The binder covered a surface of PCu(A)C, a copper chaperone from Pseudomonadota, made of strands and their adjoining loops. Methionines and a phenylalanine lay there among arginines and small glycine and alanine residues.

Target sequence: MTIITRRSLLGATLAIIALPVAAHDYTAGDITIGHPWTRAAGARGTGAGFLKLTNTGTQPDRLLSATSPVAPVVELHSMVRDGDVMRMRPVQDITIAPGQTVELRPGGFHIMMIGLTAAMDQGSRVPLILRFERAGEVRVELAVESAGARGPAAPHHH

Starting minibinder, 92 residues: DVFERAFRRLRRFLRRYRGYRISQREFIRFLRDLFRDAARDLGFDDITEDEIDEMAEDFYWYLLENVLYYEGEFDDEDLRRLFRAFFDDQFQ

Predicted structure:
């Protein structure tokens, strides 16, 4: 069994094998949606979607809801500390002030996809429809990354 | 089998605390020990404590967000699949 370096700078062999799915930036009105992604997850389970929201306009906006054909229930959640315990709590919306970037990330705000009807396999894409108070609806695709991913695969911009 | 031993420890830990509130510190300490032992058993002689810490923290969030959403309720097969995917991503 060949031992593969998981996060080391010495991971040249992994670079040959790994083929990341590039994340996309999306725009709706004054909102830029950066690098939507999720981790691989099994059917009938729960998935968590992550992305960046940047408001380039002069008025605040709010992410009000999300839907996806891969789950009957999609909720906006935050991770909050309650003493020494971390708890997930649903939120009604996520406000993005003018000039603000709000990052939905592991351990923070995220989009919960509850009751997945199919597995989300690494390398696939999962549709997500976001509804903003001002920007309206926008369809994005979550790039499905590995179970251990800490973020989206970095796109090469040269 | 290193995976099976690690999985049995994880399942036992989560079943003991099902429905209980577990401090983040205690949970991550358990996960650090779990992954350190697995790395040793697999022959990862050069793994650092920082790498073990990162692995434990990454799995902590993955577990909370994908399995333990309902206050620690889980299906053993879902837990096994999630842990297998993470374990293979880190060690294979």
């Amino acid at each position: 069994m060949t031992i593969i370096t998981r996060r080391s700078l010495l991971g040249a062999t992994l670079a040959i094998i790994a083929l990341p799915v590039a994340a996309h930036d999306y725009t709706a009105g004054d909102i830029t949606i950066g690098h939507p992604w999720t981790r691989a997850a099994g059917a009938r389970g729960t998935g968590a979607g992550f992305l960046k929201l940047t408001n380039t306009g002069t008025q605040p906006d709010r992410l009000l809801s999300a839907t996806s054909p891969v789950a009957p229930v999609v909720e906006l959640h935050s991770m909050v500390r309650d003493g020494d315990v971390m708890r997930m709590r649903p939120v009604q919306d996520i406000t993005i002030a003018p000039g603000q970037t709000v990052e939905l990330r592991p351990g923070g705000f995220h989009i919960m996809m509850i009751g997945l009807t199919a597995a989300m396999d690494q390398g696939s894409r999962v549709p997500l429809i976001l509804r903003f108070e001002r920007a309206g609806e926008v369809r994005v695709e979550l790039a499905v990354e590995s179970a251990g991913a800490r973020g989206p695969a970095a796109p090469h911009h040269h | 089998d290193v995976f099976e031993r690690a999985f049995r420890r994880l399942r036992r830990f989560l079943r003991r605390y099902r429905g209980y509130r577990i401090s983040q510190r205690e949970f991550i300490r358990f996960l650090r020990d779990l992954f350190r032992d697995a790395a040793r058993d697999l022959g990862f002689d050069d793994i650092t404590e920082d790498e073990i810490d990162e692995m434990a923290e990454d799995f902590y969030w993955y577990l909370l967000e994908n399995v333990l959403y309902y206050e620690g309720e889980f299906d053993d097969e879902d837990l096994r699949r999630l842990f297998r995917a993470f374990f293979d991503d880190q060690f294979q």

All structures and binding effects described here were computed rather than measured, so however plausible, they remain predictions. Each trial made replacements in the incumbent, the best binder up to that point.

In trial 1, the W61D/N66Y variant, predicted recognition of the target was far poorer. Binder W61, in helix 3, had rested against target M79, M86, P106 and G107, while N66 had hydrogen-bonded to the backbone of target T46. The variant could not be placed reliably. Aspartate probably suited that nonpolar patch badly, although N66Y may have contributed.

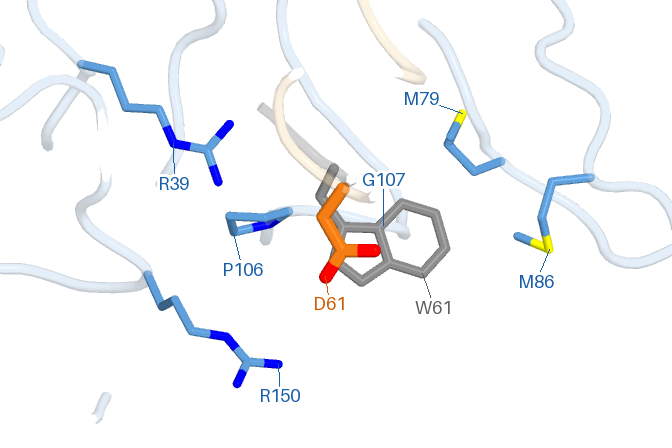
W61D near target M79, M86, P106 and G107, with the old side chain gray, the new one orange and target residues blue. These views use one predicted model apiece and draw its polar contacts as dashes; the text goes by what most predictions agree on, which may be fewer bonds.

Trial 2 altered the binder by Y60F/W61D, and its modelled grip was greatly loosened. Both original residues had touched target M86, and no dependable pose emerged. Since Y60F removed only a hydroxyl, suspicion fell again on losing the tryptophan.

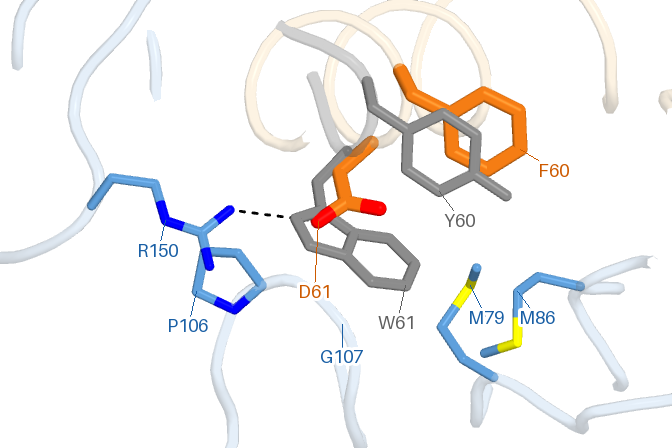
Y60F/W61D beside target M79, M86 and G107.

The E51D/E71D/A85L variant of trial 3 was predicted to bind more avidly, and became the incumbent. In helix 4, binder A85 had only grazed target A147, whereas leucine reached target A40 and A41. Binder position 71 gave up its salt bridge to target R87, and position 51 had no stable contact either way. Elsewhere, binder R25 and D75 gained salt bridges to target D84 and R44, respectively. Added nonpolar packing was a plausible benefit, but no replacement was tested alone.

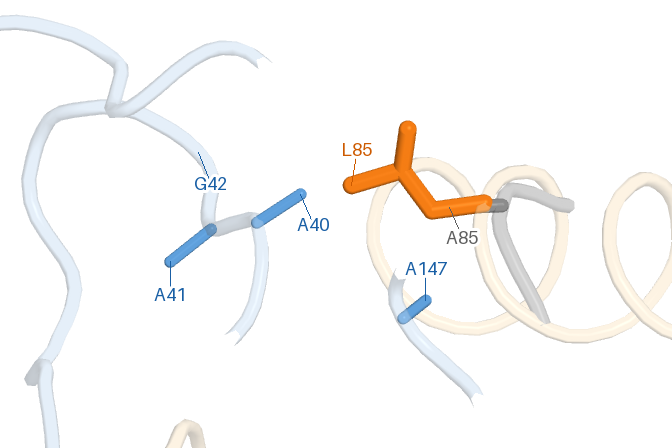
A85L with target A40, A41, G42 and A147.

When D51Y/W61S was introduced in trial 4, the computed verdict for binding was severe impairment. Binder position 51 still had no lasting partner. S61 hydrogen-bonded to target R39, but the tryptophan's packing was gone, and binder E65 lost touch with target M79. A small polar group apparently could not substitute for a broad ring.

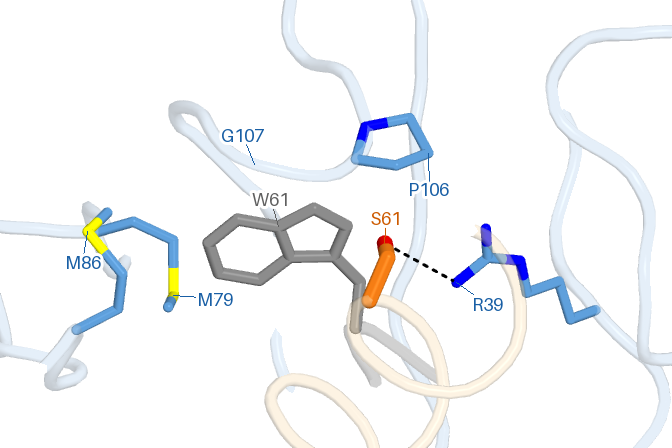
W61S among target R39, M79, M86 and G107.

For F44Y/D58L/N66D, trial 5, predicted affinity declined from the incumbent's. Binder L58 still lay against target R150 but could not keep the aspartate's salt bridge. Binder D66 traded backbone hydrogen bonds with target T46 for a salt bridge to target R39, and loop position 44 formed no steady contact. The new charge pair seemingly did not repay the losses.

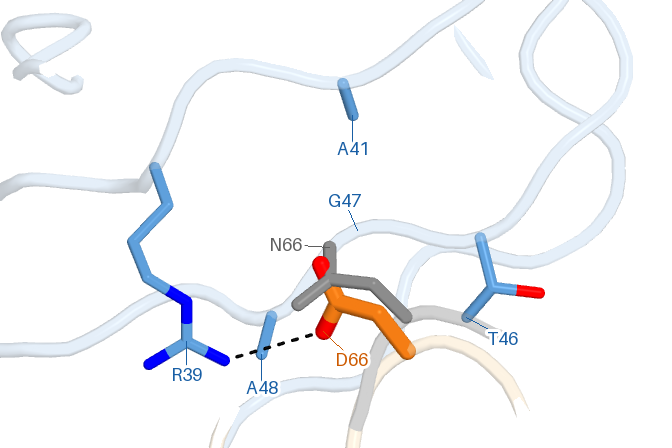
N66D near target R39, T46 and G47.

The predicted effect of D51K/D89Q in trial 6 was stronger binding, and both replacements were carried forward. Binder D89, in helix 4, had hydrogen-bonded to target S146 and the G148 backbone; glutamine instead lay against target A147 and bonded to its backbone. Binder Y62 gained contact with target G148, and N66 a hydrogen bond to target R39, although salt bridges to target R44 disappeared. K51 had no steady partner, so the contacts pointed toward Q89 without isolating it.

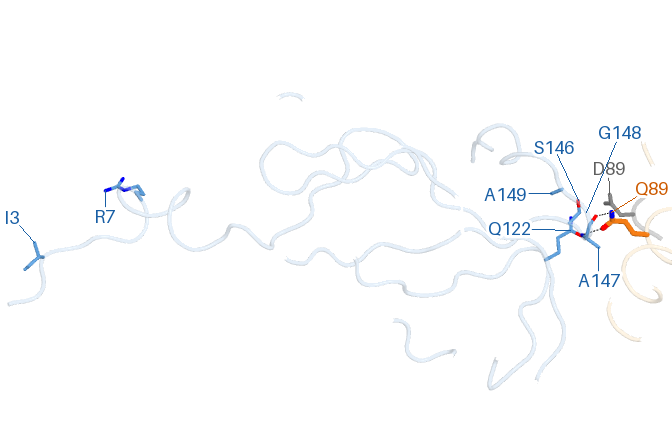
D89Q alongside target S146, A147 and G148.

In trial 7's E65I/F87Y variant, modelled recognition was much poorer. Binder E65, in helix 3, had formed a salt bridge with target R39, hydrogen-bonded to the G107 backbone and touched M79 and P106. Isoleucine settled against target A48, F50 and M112 instead, while binder position 87 remained unengaged. Nonpolar contact appeared a poor exchange for the carboxylate's bonds.

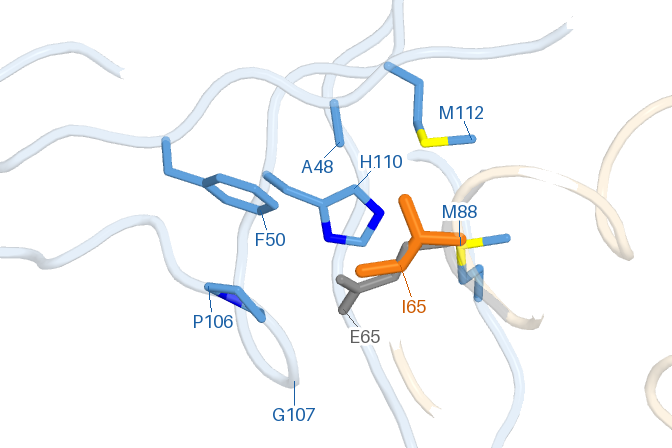
E65I with target A48, F50, G107 and M112.

Trial 8 altered the binder by R21Y/Y62K/L85I, sharply loosening its predicted grip. Binder Y62 had nestled against target R39, A147 and G148 and hydrogen-bonded to the A40 backbone. The binder's R21 had touched target V85 and R87, and its L85 target A41. No credible complex resulted. Lysine near target R39 may have been repelled, but any of the replacements could have mattered.

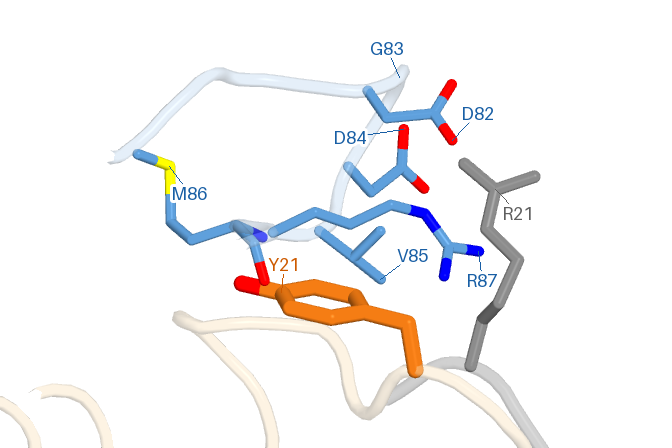
R21Y, laid onto the earlier design's pose, near target D82, V85 and R87.

Trial 9's Y60I/W61S variant was expected to bind far less avidly than the incumbent. Binder Y60 had merely brushed target M86, whereas W61 had covered target M79, M86, G107 and R150. The variant's placement was uncertain, but the parallel with trial 4 implicated the serine.

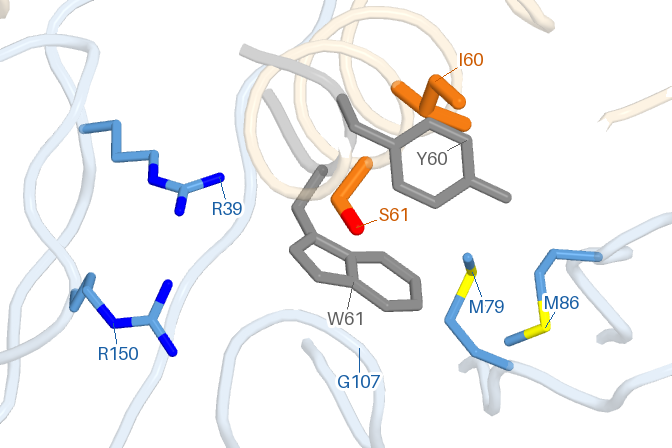
Y60I/W61S beside target M79, M86, G107 and R150.

With Y62D/L64T introduced in trial 10, the computed verdict was heavily impaired binding. No reliable pose was found. Both replacements shrank the packing face of helix 3, removing the ring that had met target R39, A147 and G148 and the leucine that had met target M79. Either loss could have been responsible.

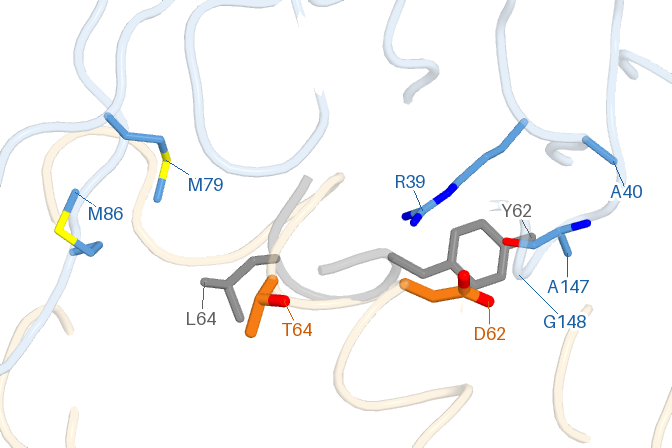
Y62D/L64T among target R39, A40, M79 and A147.

Predicted affinity for E65D/Y69E/D71N, trial 11, fell below the incumbent's. Binder D65 kept the salt bridge to target R39 and touched F50, but no longer reached M79, P106 or the G107 backbone. In the binder's following loop, position 69 lost its packing against target M112, and position 71 stayed unengaged. Charge alone seemed insufficient at position 65, though Y69E clouded the comparison.

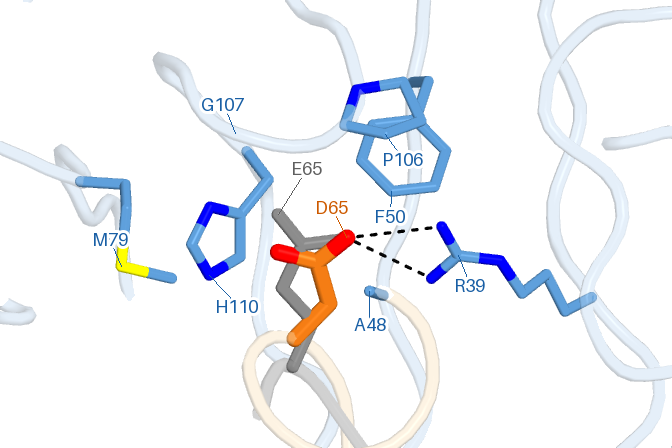
E65D near target R39, F50, M79 and G107.

The expected effect of E65I/N66R in trial 12 was much weaker binding. The original binder pair had bonded to target R39 and the backbones of G107 and T46, and the variant had no trustworthy pose. Removing a negative charge while adding a positive one near target R39 was a plausible cause.

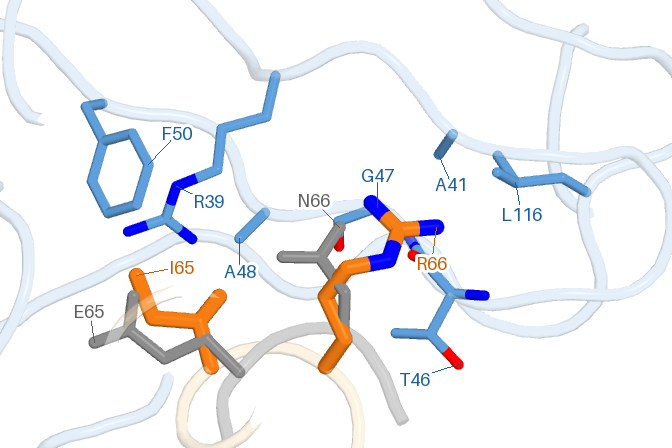
E65I/N66R, overlaid on the earlier design's pose, with target R39, T46 and F50.

In trial 13, with W61R/E65P/Y69H, predicted recognition was far poorer. The replaced binder residues had between them contacted target M79, M86, M112 and R39, and proline may also have distorted helix 3. Without a convincing pose, these effects could not be separated.

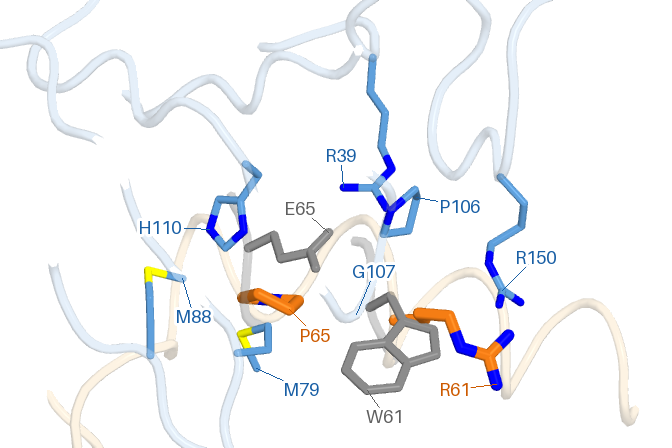
W61R and E65P, set on the earlier design's pose, near target R39, M79 and G107.

Trial 14 changed the binder by E65D/D71A, and its modelled grip loosened. Binder position 71 had no steady contact before or after. As in trial 11, D65 held target R39 but missed the G107 backbone, and binder W61 lost contact with target M79. With binder Y69 retained this time, the case grew that aspartate was one methylene too short.

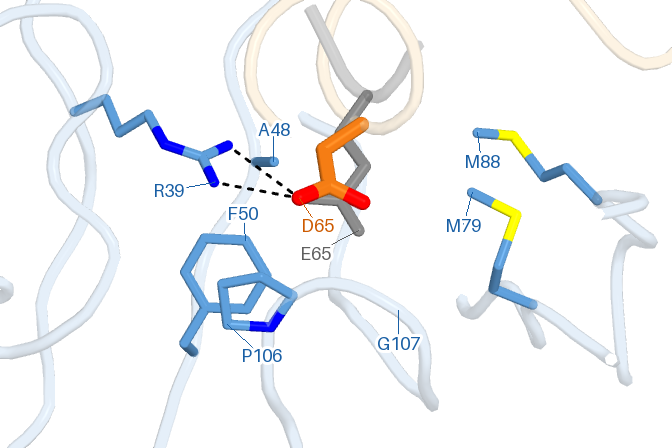
E65D beside target R39, F50, P106 and G107.

The R21N/L85Y variant of trial 15 was predicted to bind much less avidly. Binder loop position 21 exchanged packing against target V85 and R87 for a hydrogen bond to R87. Binder Y85 bonded to target D121 in place of leucine's contact with A41. Lost packing may have outweighed both the new bonds and the relief of repulsion between arginines.

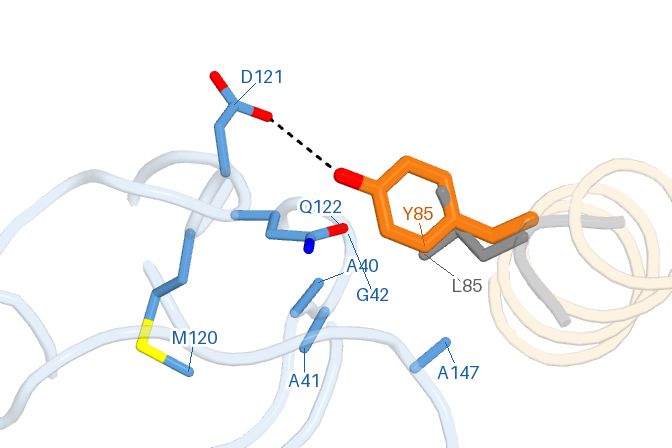
L85Y with target A40, A41 and D121.

When trial 16 introduced E65M/Q89F, the computed verdict was a large impairment of binding. Binder M65 packed widely, against target A48, F50, M79, P106 and H110, but lacked the glutamate's bonds to R39 and G107. Binder F89 lay against target S146 and G148 without glutamine's hydrogen bond to A147. Again, hydrophobic contact apparently failed to replace polar pairing.

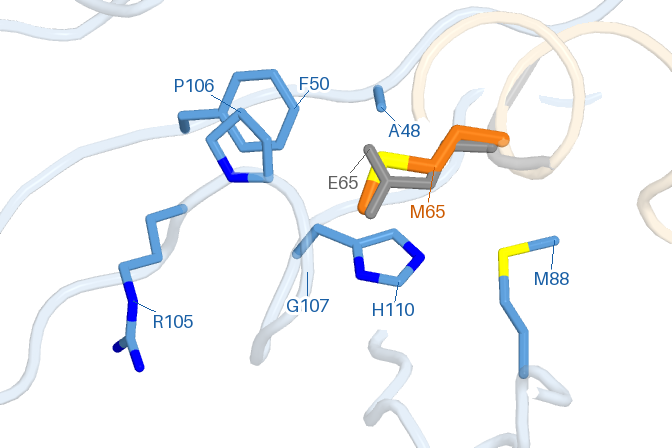
E65M among target A48, F50, P106 and H110.

For Y62A/E65R, trial 17, predicted affinity dropped steeply from the incumbent's. Both original binder residues had engaged target R39, and the variant could not be positioned with confidence. Stripping away the ring while reversing the nearby charge probably left that arginine facing an unfavorable surface.

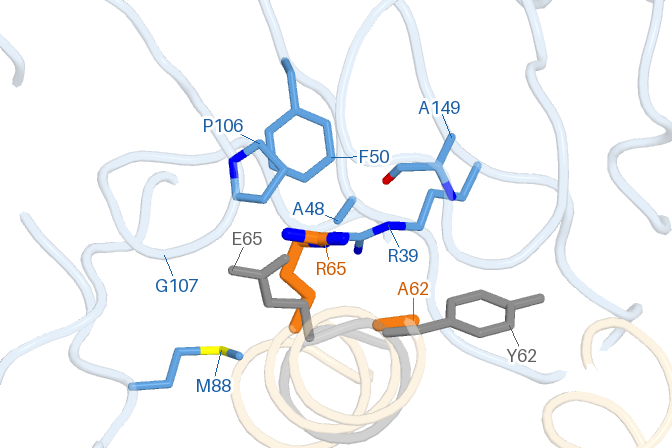
Y62A/E65R, laid onto the earlier design's pose, near target R39, F50 and G107.

The best design overall came from trial 6. It differed from the start by E51K/E71D/A85L/D89Q and was predicted to bind far better, with a confidently modelled interface.

Final sequence: DVFERAFRRLRRFLRRYRGYRISQREFIRFLRDLFRDAARDLGFDDITEDKIDEMAEDFYWYLLENVLYYDGEFDDEDLRRLFRLFFDQQFQ

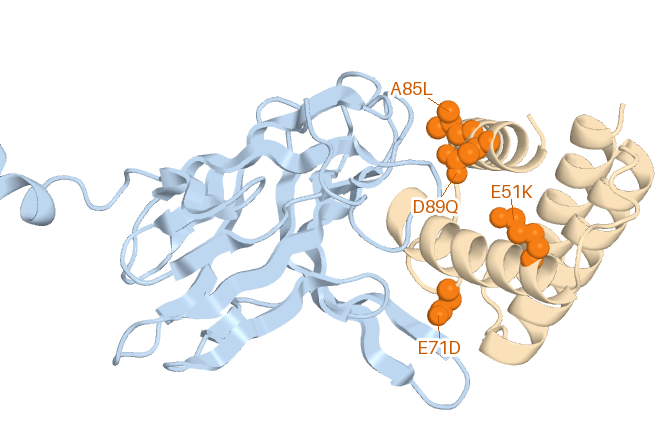
The whole final complex, with the target pale blue, the binder pale orange and side chains that differ from the start as orange spheres.

The predictions favored an interface carried by binder helix 3: tryptophan at 61 over target M79 and M86, tyrosine at 62 against target R39, A147 and G148, and glutamate at 65, long enough to join target R39 to the G107 backbone. Supporting contacts paired binder D58 with target R150, binder N66 with target T46 and R39, binder L64 and Y69 with target methionines, and binder R21 with target V85 and R87. In helix 4, the favored designs brought leucine at 85 to target A41 and glutamine at 89 to target A147, while binder positions 51 and 71 needed no steady contact. Because replacements always came in groups, these preferences remained inferences. The predictions argued against small or charged residues at binder positions 61 and 62, against shortening, neutralizing or reversing the acid at 65, and against adding positive charge near target R39.